Side-chain choices for a nanobody against a Knr4/Smi1-like protein

A tyrosine sits on a strand of the target, offering both an aromatic ring and a hydroxyl group in a site that also includes a glycine-rich loop and several acidic residues. The target is a Knr4/Smi1-like domain-containing protein from Pseudomonadota, and the binder is a nanobody with three binding loops, CDR1 to CDR3.

Target sequence: MPSIPNEYINYVRTKGAFEGLTRDETEPGYVALWPLEELTKNNADIEIEMYAPGFVAFGGNGGGEVLAFDATGAVFMLPLIGMESKYATRIAEDFKELTTRFEI

Starting binder: EVQLVESGGGLVKPGGSLRLSCAASGFPFHLWSMAWFRQAPGKEREFVSAITTLGSTYYADSVKGRFTISRDNAKNSLYLQMNSLRAEDTAVYYCARVVAWNLRRLELTLDYWGQGTLVTVSS

Folding the sequences together gives this model.
């Protein structure tokens, strides 16, 4: 699995694991970030190393998709049902860009 | 295999209370939002309540203040506490797993449903 970007670690430590809507109906529409202590367990629970190698999940959209970083720190969505790397869709260049969408 | 099994339905007088349960298995329950729907005889299935993975809750206007959705991720269980029940609450209640939603419009897409549990509110 790729390393979790420092921007994510710093965000969750200082602001907590955001849960809420994204503004202006931007992707993903709803975000639930995972606490840092849950990342290892949640990635194991979805078997990401088996089904989507090259990604590390860090949150969800509250339904059938997870949010994940690739090795560069770009943000993707992956389906939980029938997960494969080829179904990953890029939604942000990095975590900082994603956070500009959070509706505080 | 994904399974959702509802229980706790029964006959209750108006003003009474019931607590419905939904036992989930076959998926990592804590990573999925869940919902309750109901279907009265001769009517379409309608939204009752939803709960996110982190515990935020949403309700149909007709049940706000009377019903409380909750989850226990350690027990893989979803609950609906129904208070101040009315005759119009009579329906089969279904537990469902959410695969997509628009929370601003309360538009949900569900991929698995339980078999339902009957709630009858009658004198």
């Amino acid at each position: 699995m790729p390393s979790i970007p420092n921007e994510y670690i710093n965000y969750v430590r200082t602001k907590g694991a955001f849960e809420g809507l994204t503004r202006d109906e931007t992707e993903p529409g709803y975000v639930a970030l995972w606490p840092l202590e849950e990342l290892t367990k949640n990635n194991a629970d979805i078997e990401i190393e088996m089904y989507a190698p090259g990604f590390v999940a860090f949150g969800g959209n509250g339904g059938g998709e997870v949010l994940a970083f690739d090795a560069t720190g770009a943000v993707f969505m992956l389906p939980l049902i029938g997960m494969e790397s080829k179904y990953a869709t890029r939604i942000a260049e990095d975590f900082k860009e994603l956070t500009t969408r959070f509706e505080i | 295999e994904v399974q959702l099994v509802e229980s706790g339905g029964g006959l209750v007088k108006p003003g009474g209370s019931l607590r419905l349960s939904c036992a989930a298995s076959g998926f990592p329950f804590h990573l999925w939002s869940m919902a309750w729907f109901r279907q009265a005889p001769g009517k379409e299935r309608e939204f009752v309540s939803a709960i996110t993975t982190l515990g935020s809750t949403y309700y149909a206007d007709s049940v706000k203040g009377r019903f409380t959705i909750s989850r226990d991720n350690a027990k893989n269980s979803l609950y609906l506490q129904m208070n101040s029940l009315r005759a119009e609450d009579t329906a089969v209640y279904y537990c469902a797993r959410v695969v997509a939603w628009n929370l601003r419009r309360l538009e949900l897409t569900l991929d698995y449903w339980g078999q339902g549990t009957l709630v009858t509110v009658s004198s």

All structures and effects on binding described here are computed, not measured. Each trial makes replacements in the parent, meaning the best design so far. Numbering runs sequentially along each chain, and residues belong to the binder unless marked as the target's.

1. Q: Ser56 in CDR2 hydrogen-bonds to target Glu19. Is Ser56Leu predicted to be favourable or unfavourable for binding? A: Neither; it looks neutral, and the parent stays. Leucine rests against the same glutamate, so packing may make up for the lost hydrogen bond.

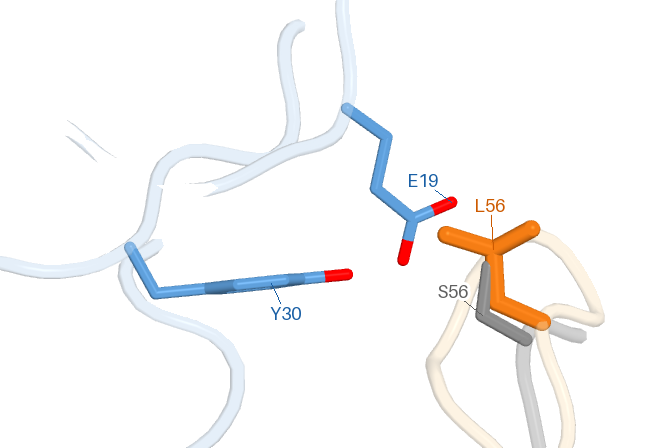
Ser56Leu beside target Glu19 and Tyr30, with the old side chain gray, the new one orange and target residues blue. Dashes in these pictures mark polar contacts in a single prediction; a bond that most other predictions lack is treated as absent in the text.

2. Q: Ser33 in CDR1 hydrogen-bonds to the backbone of target Gly62. Arg104 in CDR3 lies against target Leu21 and forms a salt bridge with target Glu103. With Ser33Phe and Arg104Asn, is the modelled complex more or less stable? A: Less stable. No reliable binding arrangement emerges. A bulky ring may crowd the glycine loop, and asparagine cannot form a salt bridge, but the effects are not separated.

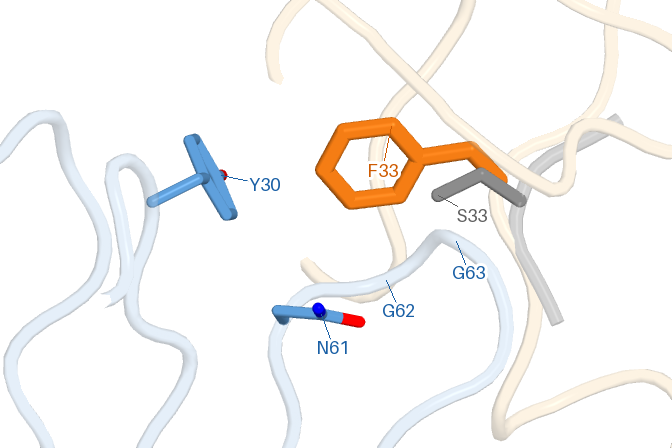
Ser33Phe near target Tyr30, Asn61, Gly62 and Gly63.

3. Q: In CDR3, Val99 shares a backbone hydrogen bond with target Gly64, and Leu103 packs against target Leu21 and Tyr30. Do Val99Ile and Leu103Val give the target a stronger predicted partner? A: Yes, and this becomes the parent. Those contacts persist and Ile99 reaches target Ile81, although Trp101 loses a hydrogen bond to the backbone of target Asn61. A better hydrophobic fit at either position could be responsible.

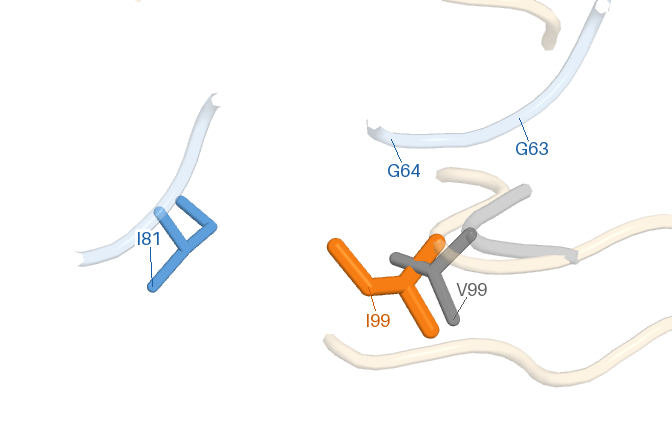
Val99Ile with target Gly63, Gly64 and Ile81.

4. Q: Arg104 meets target Leu21 and Glu103, and now also hydrogen-bonds to the backbone of target Thr22. Does the Arg104Lys variant lose predicted affinity? A: Yes, it does. Lysine keeps the packing and salt bridge but not the hydrogen bond, and Trp101 comes away from target Gly62. Arginine's broad guanidinium group seems to supply more than charge alone.

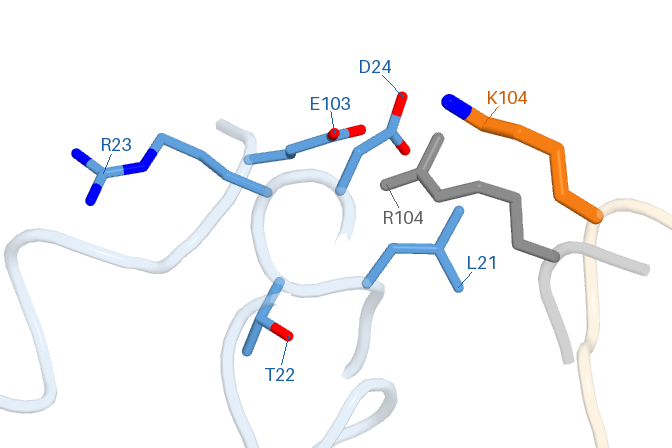
Arg104Lys among target Leu21, Thr22 and Glu103.

5. Q: In CDR3, Ala100 only grazes target Gly63 and Gly64, and Asn102 has no lasting contact with the target. Are Ala100Lys and Asn102Asp together favourable or unfavourable for predicted binding? A: Favourable, and both are carried forward. Lys100 still just skims the glycines and Asp102 finds no steady partner, so the contacts do not explain the gain.

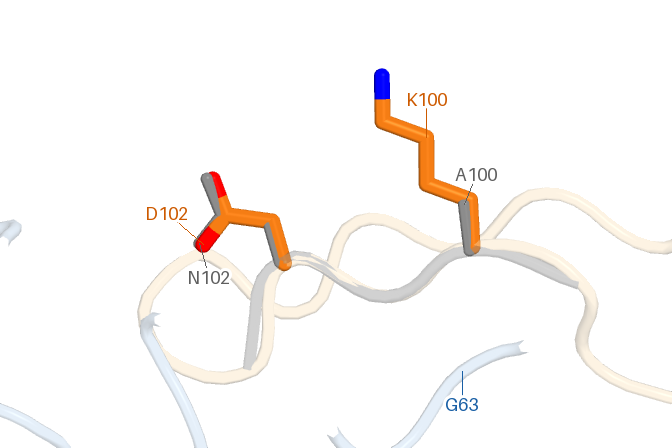
Ala100Lys and Asn102Asp shown with target Gly63.

6. Q: Val103 sits against target Leu21 and Tyr30. If Val103Glu goes into the binder, is the modelled complex more or less stable? A: Much less stable. Glutamate occupies the same spot and Arg104 gains packing with target Leu21, but Trp101 leaves target Gly62 and Arg105 loses a salt bridge to target Glu25. The likely cost is stripping water from a charged group to press it against a hydrophobic patch.

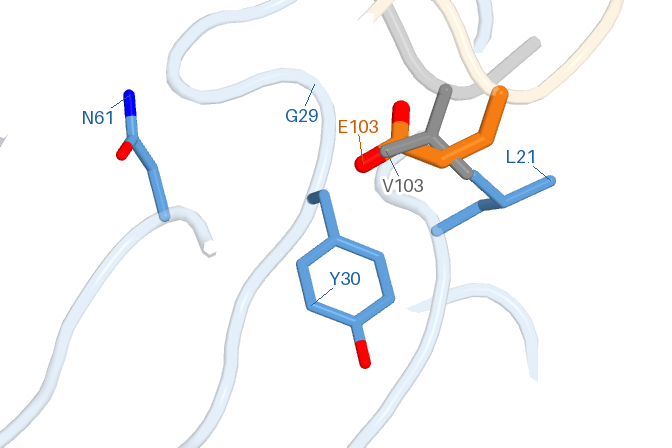
Val103Glu near target Leu21, Tyr30 and Asn61.

7. Q: In CDR2, Thr53 brushes target Ala32 and Leu54 lies against target Glu19 and Ala32; in CDR3, Val103 covers target Leu21 and Tyr30. Do Thr53Leu, Leu54Arg and Val103Ile make a stronger predicted partner? A: Yes, and all three enter the parent. Leu53 packs against target Ala32. Arg54 keeps its predecessor's contacts and hydrogen-bonds to the backbone of target Ala17 and Leu33. Ile103 covers the same patch as valine, and Arg104 gains packing with target Leu21. The added CDR2 contacts plausibly explain the gain, though neither replacement there is tested alone.

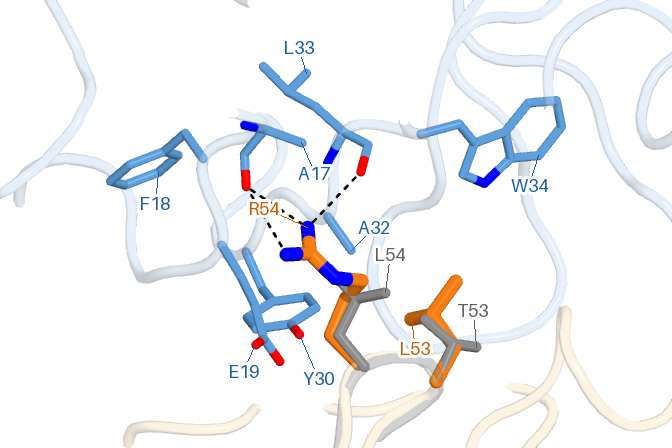
Thr53Leu and Leu54Arg with target Ala17, Glu19, Ala32 and Leu33.

8. Q: Ser33 bonds to target Gly62, Leu53 rests on target Ala32, and Arg104 engages target Leu21, Thr22 and Glu103. Does a variant with Ser33Gln, Leu53Met and Arg104Asn lose predicted affinity? A: Yes, a great deal. Its placement on the target is too uncertain to read contacts from. Crowding at position 33 and removal of the arginine's charge are both plausible causes.

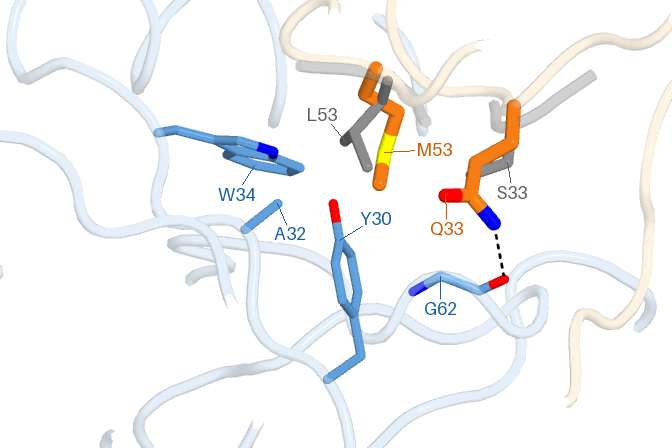
Leu53Met and Ser33Gln near target Tyr30, Ala32, Trp34 and Gly62.

9. Q: His30 in CDR1 hydrogen-bonds to target Asn42. In CDR3, Val98 skims the target's glycine loop and Ile99 pairs with the backbone of target Gly64. Are His30Gln, Val98Ser and Ile99Thr predicted to be favourable or unfavourable? A: Strongly unfavourable. Gln30 bonds to target Asn42 and Asp45, and Leu53 reaches target Tyr30, but Thr99 loses the backbone pairing while Ser98 remains peripheral. Two polar replacements may unsettle this stretch of CDR3.

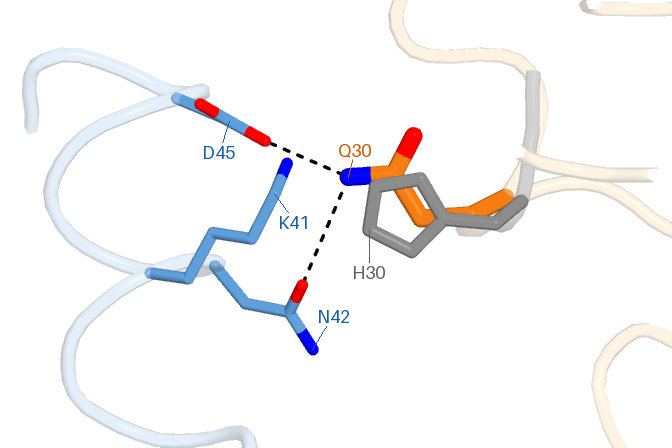
His30Gln beside target Lys41, Asn42 and Asp45.

10. Q: Thr52 in CDR2 hydrogen-bonds to target Glu19 and Tyr30 and packs against that tyrosine, while Ser56 bonds to the same glutamate. With Thr52Arg and Ser56Ala, is the modelled complex more or less stable? A: Far less stable. Arg52 still meets the tyrosine, but those hydrogen bonds vanish. Neighbours shift too: Arg54 gains a salt bridge to target Glu19 but loses its bond to target Ala17. Since position 56 gives up its hydrogen bond harmlessly in trial 1, the bulky Arg52 is the likelier cause.

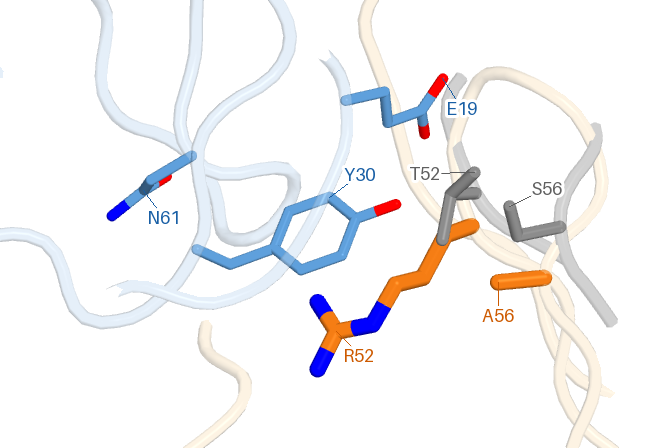
Thr52Arg and Ser56Ala with target Glu19, Tyr30 and Asn61.

11. Q: Trp32 in CDR1 spans target Gly64, Leu80 and Ile81, and Leu53 contacts target Ala32. Do Trp32Phe and Leu53Thr give a stronger predicted partner than the parent? A: No, a weaker one. Phe32 no longer reaches target Gly64, and Thr53 hardly meets the alanine. Ile99 loses its backbone bond to target Gly64 as Lys100 gains one to target Gly63. The smaller side chains probably fill the interface less well.

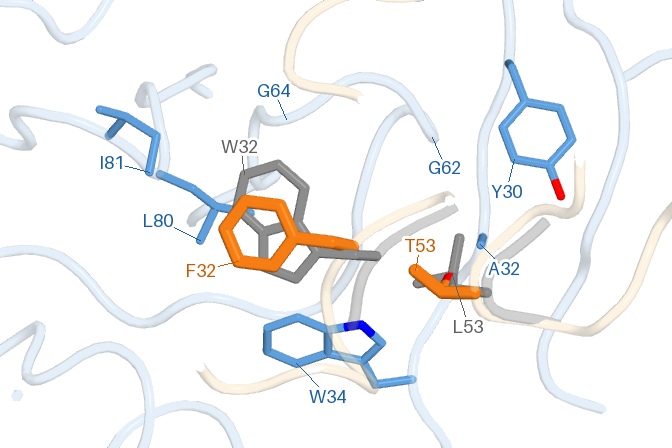
Trp32Phe and Leu53Thr with target Ala32, Gly64, Leu80 and Ile81.

12. Q: Trp32 covers target Gly64, Leu80 and Ile81, Arg54 bonds to target Ala17 and Leu33, and Ser56 bonds to target Glu19. Do Trp32Tyr, Arg54Phe and Ser56Ala cost predicted affinity? A: Yes, the loss is large. The model settles on no dependable arrangement. Phenylalanine cannot reproduce arginine's side-chain hydrogen bonds, and tyrosine brings a hydroxyl to a hydrophobic patch, so either may contribute.

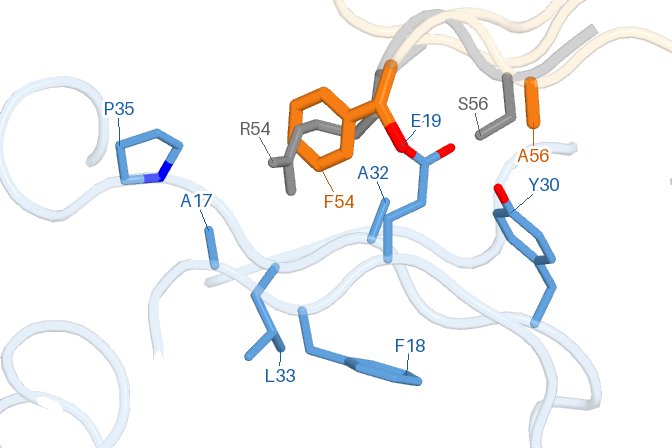
Arg54Phe and Ser56Ala near target Ala17, Glu19, Tyr30 and Leu33.

13. Q: Leu53 rests on target Ala32, Ser56 bonds to target Glu19, and Asp111 in CDR3 grazes target Ile81. Are Leu53Val, Ser56Asp and Asp111Asn favourable or unfavourable for predicted binding? A: Very unfavourable. Val53 makes only faint contact, Arg54 stops packing against target Ala32, and Asp56 loses the hydrogen bond, while Asn111 stays marginal. Repulsion between Asp56 and target Glu19 may compound the poorer packing.

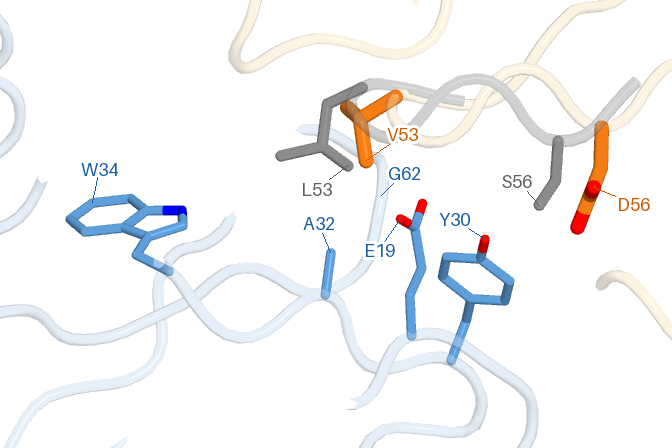
Leu53Val and Ser56Asp beside target Glu19, Tyr30 and Ala32.

14. Q: Ile99 pairs with the backbone of target Gly64, and Ile103 lies on target Leu21 and Tyr30. With Ile99Val and Ile103Pro, is the modelled complex more or less stable? A: Less stable. Both positions keep their contacts and Trp101 even gains one with target Tyr30, so contacts offer no clear explanation. Proline might restrict the loop's shape unhelpfully.

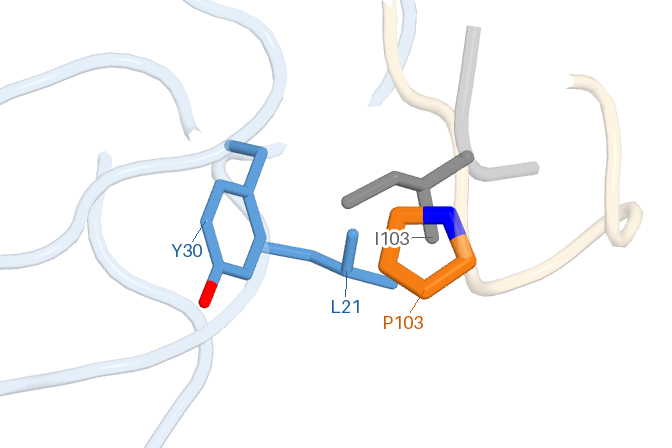
Ile103Pro with target Leu21 and Tyr30.

15. Q: Pro28 in CDR1 lightly touches target Asp45, while Arg104 engages target Leu21, Thr22 and Glu103. Do Pro28Gln and Arg104Glu make a stronger predicted partner? A: No, a much weaker one. Gln28 packs against the aspartate, but Glu104 holds no lasting contact with the target. Reversing the charge probably turns attraction to target Glu103 into repulsion.

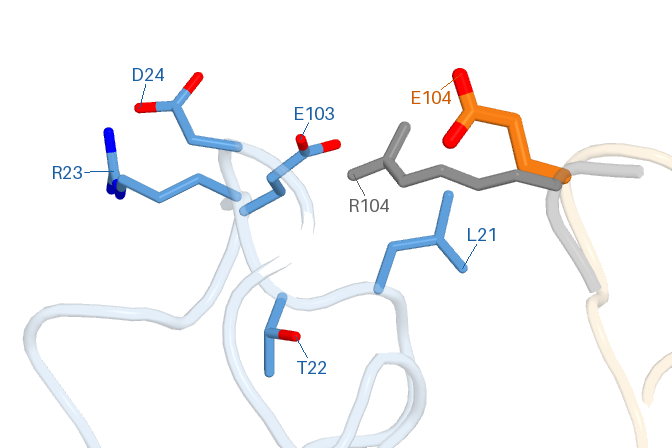
Arg104Glu shown with target Leu21, Thr22, Asp24 and Glu103.

16. Q: In this parent's CDR3, Arg105 only brushes target Glu25, as Asp111 does target Ile81. Does the variant with Arg105Asn and Asp111Ser lose predicted affinity? A: Yes, it does. Neither new residue keeps a steady contact. Such faint contacts explain little, though removing a positive charge near target Glu25 may matter.

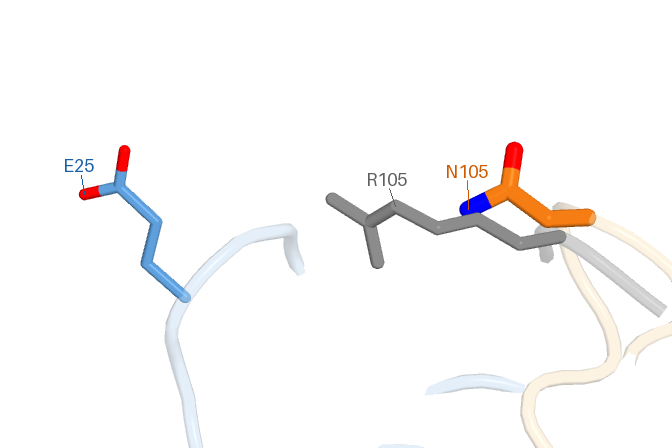
Arg105Asn shown with target Glu25.

17. Q: Ser33 hydrogen-bonds to the backbone of target Gly62. Is Ser33Gln alone predicted to be favourable or unfavourable? A: Strongly unfavourable. Glutamine keeps the bond and adds packing, and Arg104 gains a salt bridge to target Asp24. However, Leu31 loses its packing with target Asn42, as does Arg54 with target Ala32. The longer side chain may wedge neighbouring contacts apart, which fits the losses with larger residues here in trials 2 and 8.

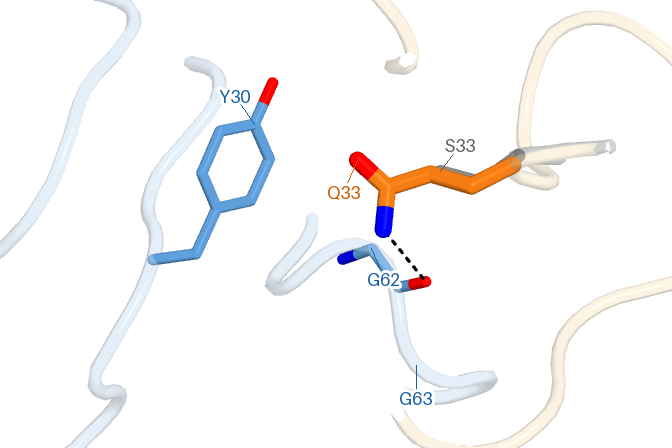
Ser33Gln near target Tyr30, Gly62 and Gly63.

18. Q: Ser56 bonds to target Glu19, Trp101 in CDR3 skims target Gly62, and Arg104 holds target Leu21, Thr22 and Glu103. With Ser56Tyr, Trp101Gln and Arg104Trp, is the modelled complex more or less stable? A: Much less stable. There is no trustworthy structure to inspect. Losing the arginine is a reasonable suspect, since every variant lacking it fares worse, but the other replacements may share the blame.

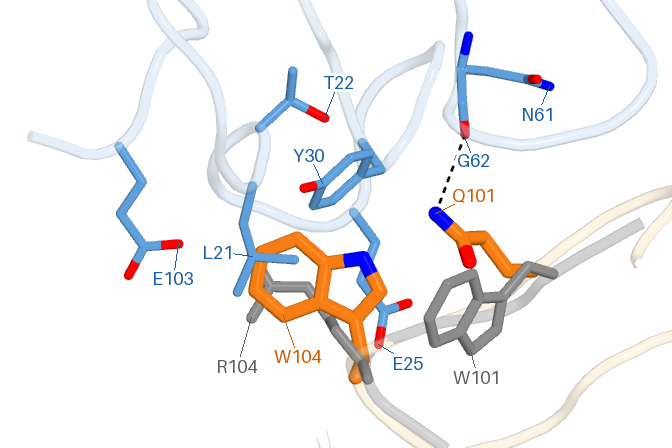
Arg104Trp and Trp101Gln with target Leu21, Tyr30, Gly62 and Glu103.

19. Q: Ile103 packs against target Leu21 and Tyr30. Does Ile103Val give the target a stronger predicted partner? A: Yes, and it is kept. Valine touches the same residues with one carbon fewer, so it may simply fit more comfortably. This suggests that the gain in trial 7 comes from the CDR2 pair, despite the isoleucine.

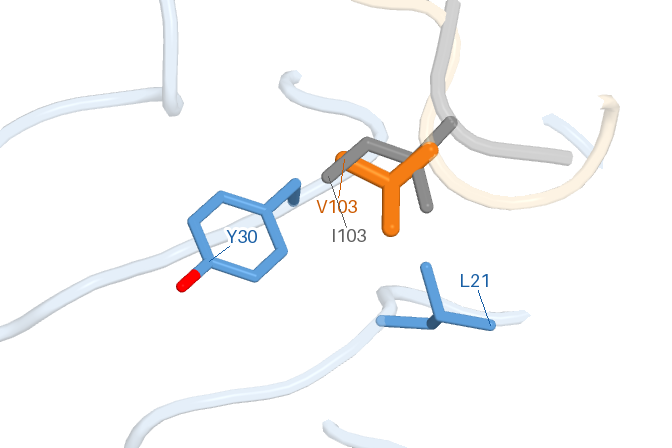
Ile103Val beside target Leu21 and Tyr30.

The best design overall comes from trial 19 and is predicted to bind far better than the start, with a confidently modelled interface. It carries Thr53Leu, Leu54Arg, Val99Ile, Ala100Lys, Asn102Asp and Leu103Val.

Final binder: EVQLVESGGGLVKPGGSLRLSCAASGFPFHLWSMAWFRQAPGKEREFVSAITLRGSTYYADSVKGRFTISRDNAKNSLYLQMNSLRAEDTAVYYCARVIKWDVRRLELTLDYWGQGTLVTVSS

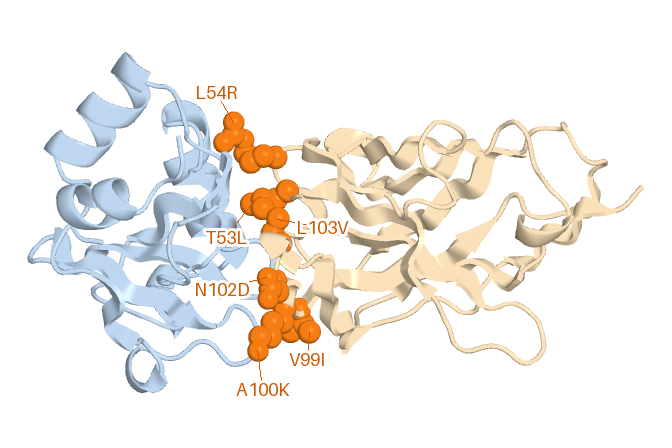
The whole final complex, with the target pale blue, the binder pale orange and side chains that differ from the start as orange spheres.

What does this target want from a binder? In CDR1, the predictions favour a small serine at 33 against target Gly62 and a broad tryptophan at 32 over target Gly64, Leu80 and Ile81. In CDR2, they favour Thr52 beside target Glu19 and Tyr30, with Leu53 for packing and Arg54 for hydrogen bonds to the target's backbone. Of these, only position 33 is tested alone.

In CDR3, they favour a hydrophobic residue at 99 that preserves the backbone bond to target Gly64, a compact valine at 103 on target Leu21 and Tyr30, and an arginine at 104 that reaches both target Thr22 and target Glu103. Lys100 and Asp102 help as a pair for unclear reasons, and Arg105 near target Glu25 seems worth keeping.

The predictions argue most directly against bulk at 33, a negative charge at 103 and replacing Arg104, even with lysine. Combined replacements also suggest avoiding a large residue at 52, an acid at 56 and polar residues at 98 and 99.